Substitutions in a minibinder against a SurA N-terminal domain-containing protein

The starting design was an 82-residue minibinder modelled against a SurA N-terminal domain-containing protein from Micrococcales, possibly a single domain of it.

Target: MTPSVRRVSAALALGVALVTTGCGTTQANRAATVDGQVITETEVHTAQSQINATFPSANLSTSDVLSRLIQAPVILDLAEQQGSPVSETVAEHTYEQQPDYDGEPAEEPTLEVLRAELALQAIQDAGVQVPISLFEKLDVEVNPRYGDFDPSTASVAETQPEWVESYSTSK

Starting binder: ERKIFYFRFFLFPSPDDVGGELTFKRKRVKDKDDNEYYVINIYYKDNGKEKLLRAYAIPVGKKDVGSYIPPSYREKVLELIQ

Co-folded model of the target and the binder:
């Protein structure tokens, strides 16, 4: 049972298909794109809520969560190359063993944050250095409400809200 | 200078900031591809609550994993994955 999606009728009927383009509403739920893959604001909020409830000392901002989600594919790939892969199943079991686990299953973005954290733990505890060049080829766009992406840290840096007119000397 | 990232851990404290005895919990799990792992969680107590300090996922039967387990945990972790 291998249905080819060769629907020959799709092109014939209409020169009208072009009118369905140009809806920009999908931008409303976009937190970032990484090489064309979308990270949604819903994913960021879900992961933030679940992580902070289950790991209450973490107290992550949305920028923290977004940064880790942007970094995760690179971190997970590096961990696999180093012989320390982290499966979703292992991350799920680790999550469910937390004292503050509330019985709600971790959603996929929550597991991705945890997988990346576990992998990073293994890499850095082993003394493996993570060169910035691993992240330099990422094509990252970040919704400004989360901050600005800083390629030198591969992280989203929080910006001053527009209504605040003071300088930050965070250096 | 070399361009090296040192990512901060968000979920795990520095070992130097915790006191008291550590609790090690091991669970044997199987992933969707039938690979088996020991998941080892190391907990510390903070005001009577257990909190996660470190977590390791170690393939069952792999004993040569000590290079990326800090020396302070290495002996105990290796005992648990026997």
């Amino acid at each position: 049972m291998t249905p080819s999606v060769r629907r020959v009728s799709a092109a014939l009927a209409l020169g009208v298909a072009l009118v369905t383009t140009g809806c920009g509403t999908t931008q409303a739920n976009r937190a970032a794109t990484v090489d064309g893959q979308v990270i949604t604001e819903t994913e960021v909020h879900t992961a933030q809520s679940q992580i902070n409830a289950t790991f209450p000392s973490a107290n992550l901002s949305t920028s923290d969560v977004l940064s880790r989600l942007i970094q995760a594919p690179v971190i997970l790939d590096l961990a696999e190359q180093q012989g320390s892969p982290v499966s979703e199943t292992v991350a799920e079991h680790t999550y469910e063993q937390q004292p503050d686990y509330d019985g709600e299953p971790a959603e996929e973005p929550t597991l991705e944050v945890l997988r990346a954290e576990l992998a990073l733990q293994a890499i850095q505890d082993a003394g493996v250095q993570v060169p910035i060049s691993l992240f330099e080829k990422l094509d990252v766009e970040v919704n400004p409400r989360y901050g600005d992406f800083d390629p030198s840290t591969a992280s989203v840096a929080e910006t001053q809200p527009e209504w605040v007119e003071s300088y930050s000397t965070s250096k | 200078e070399r361009k090296i990232f040192y990512f901060r851990f968000f979920l795990f404290p520095s070992p130097d900031d915790v006191g008291g005895e550590l609790t090690f919990k091991r669970k044997r799990v199987k992933d969707k591809d039938d690979n088996e792992y020991y998941v080892i969680n190391i907990y510390y107590k903070d005001n009577g609550k257990e909190k996660l300090l470190r977590a390791y996922a170690i393939p069952v039967g792999k004993k040569d994993v000590g290079s990326y387990i800090p020396p302070s945990y290495r002996e105990k972790v290796l005992e648990l994955i026997q």

The binder's N-terminal loop, Lys3 to Phe12, lay along the target, pairing backbone to backbone with target Val130 and Ile132 and setting hydrophobic side chains against the helices around Arg68 and Leu120. The binder's three strands covered the target from Thr89 to Asp100 and also reached Gln121 and Asp125. Nothing was assayed; all structures and effects on binding were computed.

Candidate 1. Phenylalanine 5 went to leucine and valine 39 to leucine. Phe5 had rested on target Ile132, Phe135 and Ser152 to Ala154, and Val39 on target Val90. The thing to know about this pair is that it strengthened the predicted interaction, and it became the baseline. Leu5 kept the backbone hydrogen bond to target Val130 and packed against Ile132, Phe135 and Thr153, while Leu39 reached target His93. Either leucine may have fitted its site better.

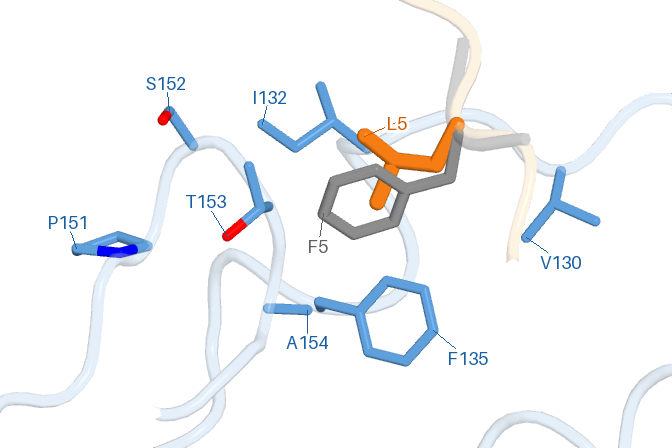
Phenylalanine 5 to leucine beside target Val130, Ile132 and Phe135, with the old side chain gray, the new one orange and target residues blue. Here and below, any dashes link polar atoms that lie close in one sampled model; the text goes by what most predictions agree on, which may be fewer bonds.

Candidate 2. Lysine 3, which touched target Ile132 and paired with its backbone, went to phenylalanine. The binder with Phe3 was a weaker predicted hit than the baseline. The ring lay on target Gln129, Val130 and Pro131, and the backbone bonds passed from binder residues 3 and 5 to Arg2 and Ile4. This slip in register probably accounted for the loss.

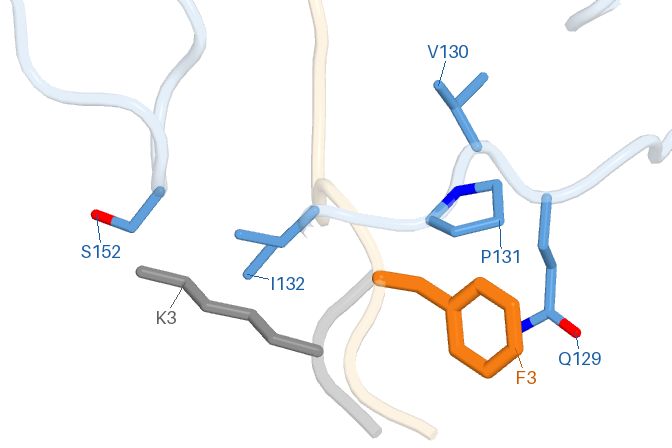
Lysine 3 to phenylalanine beside target Gln129 to Ile132.

Candidate 3. Aspartate 31 went to serine and leucine 52 to asparagine; they had leaned on target Thr89 and Gln98, respectively. The pair probably left the binder holding the target less tightly, according to the prediction. Ser31 only grazed Thr89, and Asn52 traded packing for a hydrogen bond to Gln98. That exposed bond, competing with water, may not have repaid the lost surface.

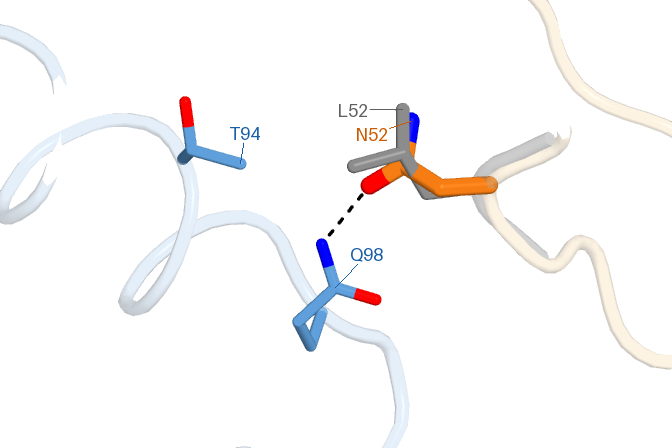
Leucine 52 to asparagine beside target Thr94 and Gln98.

Candidate 4. Leucine 5 went to tyrosine and alanine 55 to tyrosine. Leu5 had sat against target Ile132, Phe135 and Thr153, and the backbone of Ala55 had bonded to target Gln121. One would expect this variant to bind far more weakly than the baseline. No reliable placement emerged, so its contacts could not be read. Crowding was plausible, especially where a large ring replaced alanine.

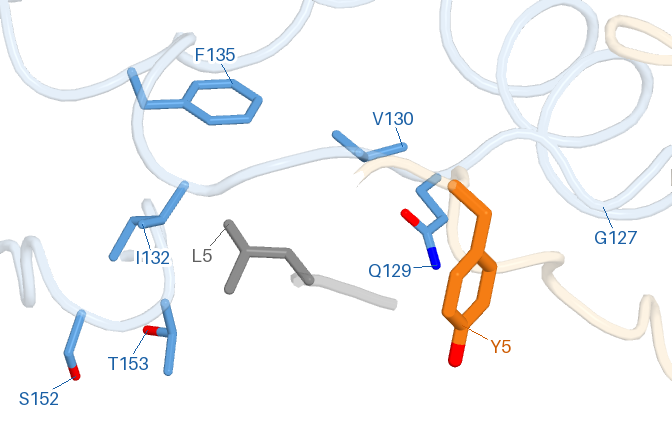
Leucine 5 to tyrosine, laid onto the earlier design's pose, near target Val130, Ile132 and Phe135.

Candidate 5. Phenylalanine 7 went to serine and aspartate 31 to histidine. Phe7 had nestled among target Gln71, Leu120, Phe135 and Ala154, while Asp31 touched target Thr89. The variant gave a large loss of predicted affinity and could not be positioned with confidence. Serine would leave a largely hydrophobic pocket unfilled, a likely cause, though His31 may have contributed.

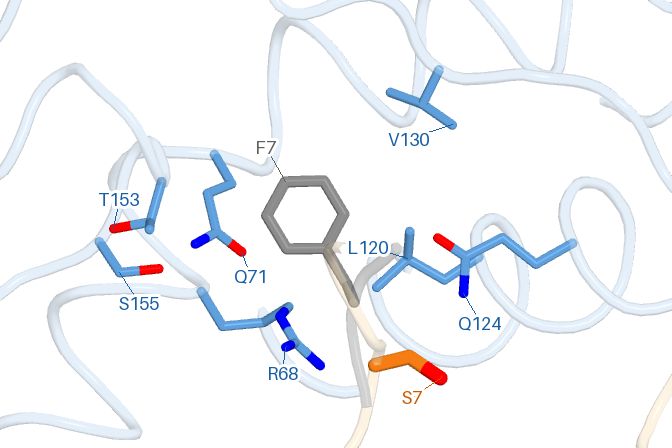
Phenylalanine 7 to serine, laid onto the earlier design's pose, near target Gln71, Leu120 and Gln124.

Candidate 6. Leucine 39, on the second strand against target His93, went to phenylalanine. Given this substitution, the variant was expected to fall far short of the baseline in binding. Phe39 touched both Val90 and His93 of the target, but binder Leu52 lost target Gln98. The rigid ring may have been too bulky to let the sheet settle on the helix.

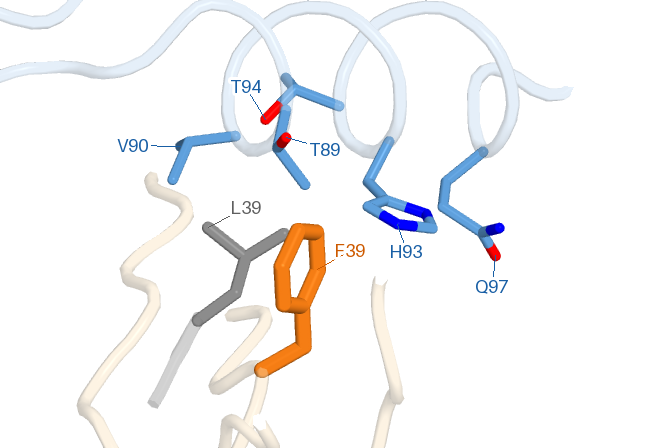
Leucine 39 to phenylalanine beside target Val90, His93 and Gln97.

Candidate 7. Phenylalanine 12 went to tyrosine and proline 59 to phenylalanine. Phe12 had covered target Glu117 and Leu118; Pro59, on the third strand, had no lasting target contact. The main finding was that the pair greatly weakened the predicted interaction. The model offered no dependable arrangement to explain this. A buried hydroxyl or a binder fold disturbed by losing proline were both possibilities.

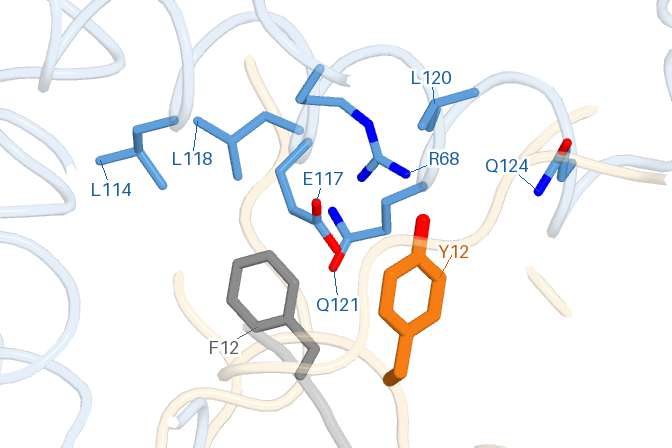
Phenylalanine 12 to tyrosine, laid onto the earlier design's pose, near target Leu114, Glu117 and Leu118.

Candidate 8. Leucine 11 went to valine and phenylalanine 12 to methionine. Leu11 had touched target Ile51, Phe55 and Glu117, also bonding to Glu117 through its backbone, and Phe12 had lain on target Glu117 and Leu118. This binder was a far weaker predicted hit than the baseline. Neither new residue held the target steadily, and binder Leu5 moved toward target Gln71, Ile75 and Leu120. The shorter valine and flexible methionine together seemed unable to anchor the loop.

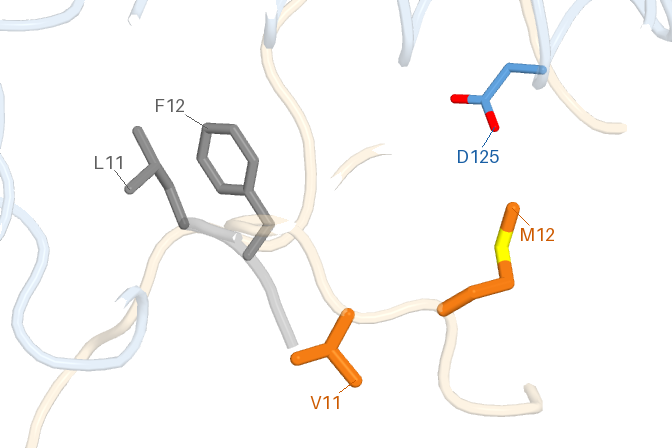
Leucine 11 to valine and phenylalanine 12 to methionine, with the old binder laid onto the new pose, near target Asp125.

Candidate 9. Valine 65, a loop residue without steady target contact, went to aspartate. In the prediction, this probably left the binder gripping the target more tightly, and it became the baseline. Asp65 also stayed clear of the target, but nearby binder Tyr68 came to rest on target Ala126. The effect was presumably indirect, perhaps because aspartate suited an exposed loop better.

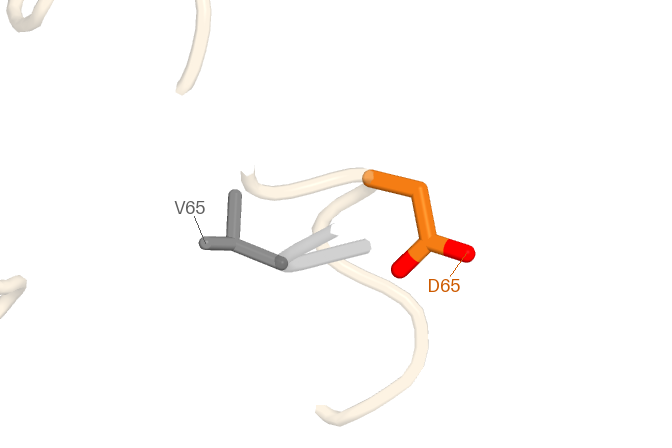
Valine 65 to aspartate, with no target residue close enough to be drawn.

Candidate 10. Lysine 27 went to isoleucine and valine 29 to isoleucine, both on the first strand. Lys27 had hydrogen-bonded to target His93, and Val29 had packed against it. One would expect this variant to bind more tightly than the baseline, which it replaced. Ile27 met target Gln97, and Ile29 spanned target Val90 and His93. Isoleucine favors strands, and the pair likely gave that helix a broader nonpolar face to rest on.

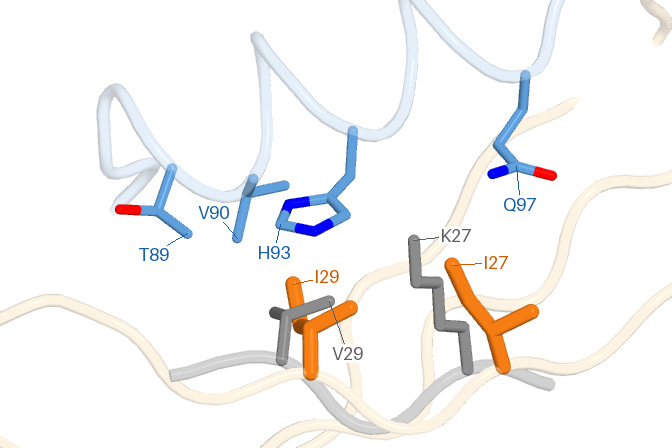
Lysine 27 to isoleucine and valine 29 to isoleucine beside target Val90, His93 and Gln97.

Candidate 11. Phenylalanine 7 went to glutamate and phenylalanine 9 to lysine. Phe7 had filled the pocket by target Leu120 and Phe135, and Phe9 had lain on target Glu117, Leu120 and Gln121. Predicted affinity fell sharply. Glu7 ended up near the like charge of target Glu117, while Lys9 merely brushed target Ser57, Ala58, Leu60 and Asp64. Lost hydrophobic burial probably combined with charge repulsion.

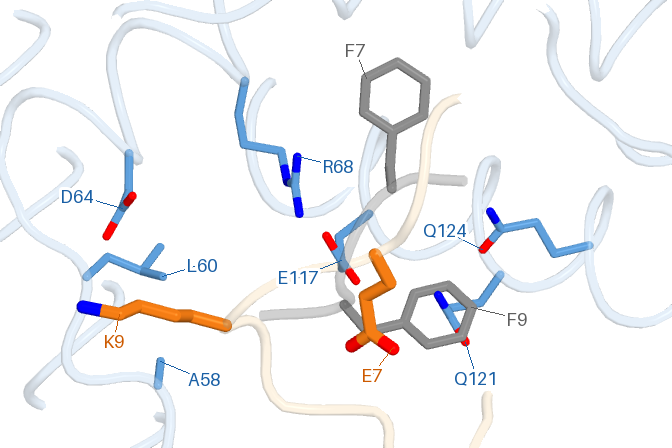
Phenylalanine 7 to glutamate and phenylalanine 9 to lysine near target Asp64, Arg68 and Glu117.

Candidate 12. Lysine 3 went to isoleucine and isoleucine 29 to valine. Lys3 had paired with target Ile132, and Ile29 had bridged target Val90 and His93. With these substitutions, the variant was expected to fall short of the baseline in binding. Ile3 preserved the contacts of lysine, whereas Val29 lost Val90, and binder Phe7 left target Ala154. The shorter side chain at 29 was a plausible cause, but was not tested alone.

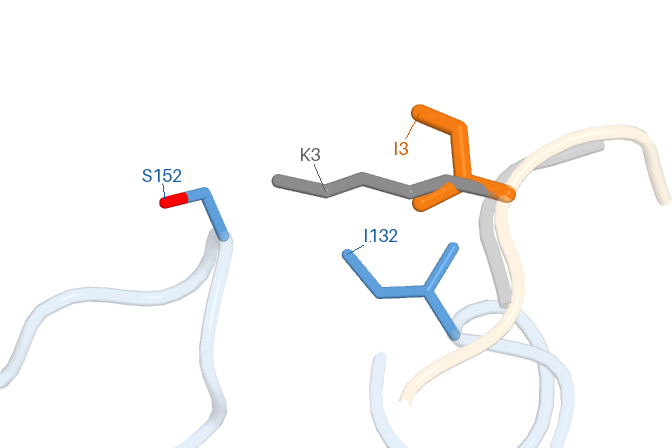
Lysine 3 to isoleucine beside target Ile132 and Ser152.

Candidate 13. Leucine 5 went to alanine and alanine 57 to isoleucine. Leu5 had packed against target Ile132, Phe135 and Thr153, and Ala57 against target Val90. The point to note is that the pair greatly weakened the predicted interaction. Ala5 kept its backbone bond but lost target Thr153, and Ile57 added target Val86. Binder Tyr6 and Phe7 both let go of target Gln124. An underfilled site at 5 or crowding at 57 could have shifted the loop.

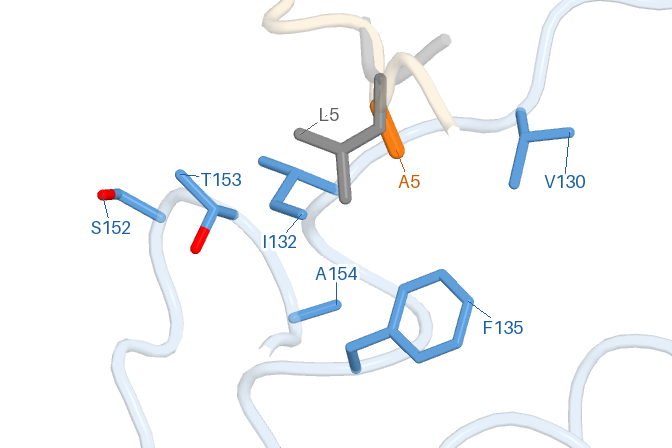
Leucine 5 to alanine beside target Val130, Ile132 and Phe135.

Candidate 14. Isoleucine 4 went to leucine and leucine 52 to glutamate. Ile4 had run along target Gln129, Val130 and Pro131, and Leu52 had touched target Gln98. The resulting binder was a much weaker predicted hit than the baseline. Glu52 kept Gln98 and hydrogen-bonded to it, but Leu4 lost Val130, and binder Phe7 lost target Phe135 and its bond to Gln124. The extended loop may have needed isoleucine's branching, though the new charge could also have mattered.

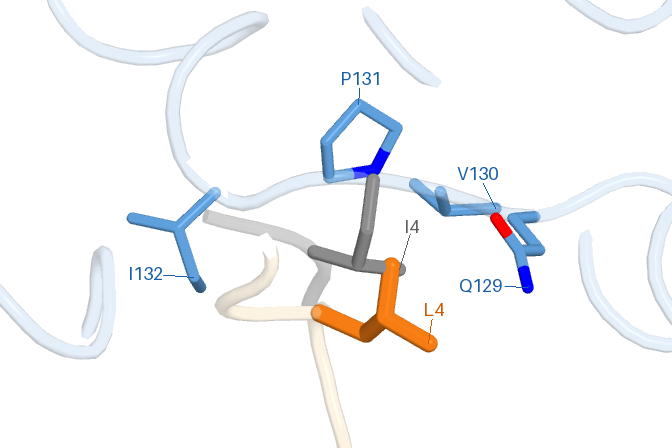
Isoleucine 4 to leucine beside target Gln129, Val130 and Pro131.

Candidate 15. Lysine 3, still paired with target Ile132, went to phenylalanine, now on the baseline carrying Asp65, Ile27 and Ile29. As modelled, this probably left the binder attached less tightly. The ring again lay on target Gln129 to Pro131, and the backbone pairing again slipped to binder Arg2 and Ile4. A new salt bridge from Arg2 to target Glu136 apparently did not compensate.

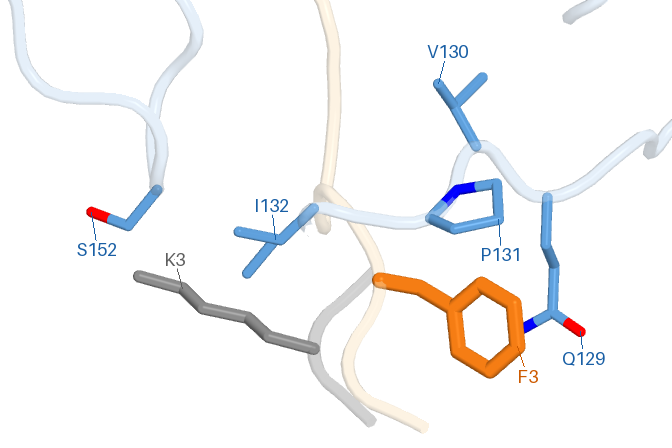
Lysine 3 to phenylalanine near target Gln129, Pro131 and Ile132.

The best design was candidate 10, carrying Leu5, Ile27, Ile29, Leu39 and Asp65. It was predicted to bind far better than the starting design, with a confidently modelled interface.

Final binder: ERKILYFRFFLFPSPDDVGGELTFKRIRIKDKDDNEYYLINIYYKDNGKEKLLRAYAIPVGKKDDGSYIPPSYREKVLELIQ

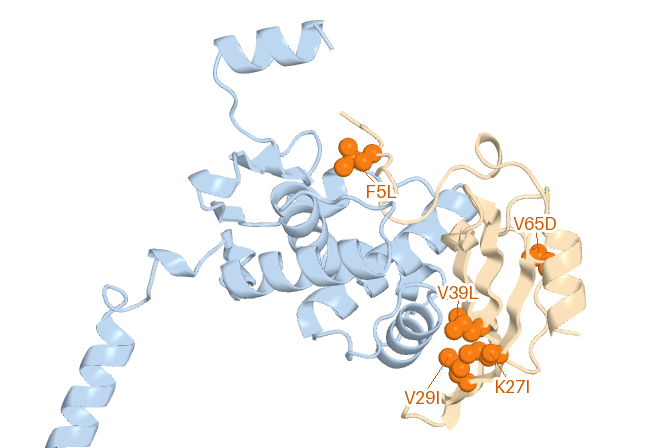
The final complex, with the target pale blue, the binder pale orange and side chains that differ from the start as orange spheres.

The predictions favored an N-terminal loop held in register, with binder Lys3 and Leu5 paired to the backbone of target Ile132 and Val130, and Ile4 between them. They favored large hydrophobic residues beyond it: Phe7 in the pocket by target Leu120 and Phe135, and Phe9, Phe10, Leu11 and Phe12 around target Glu117.

On the sheet, they favored medium aliphatic side chains at binder positions 27, 29, 39 and 52, facing target Val90 to Gln98, with alanine kept at 55 and 57 and aspartate in the loop at 65. Salt bridges from binder Arg8, Lys49 and Arg54 to target Asp64, Asp100 and Asp125, respectively, were present but untested.

The clearest things to avoid were phenylalanine at binder positions 3 and 39, each tested alone. Polar or charged residues at 7, 9 and 52, alanine or tyrosine at 5, and replacements at 11 and 12 also accompanied predicted losses, but only in paired substitutions, so their individual effects remained uncertain.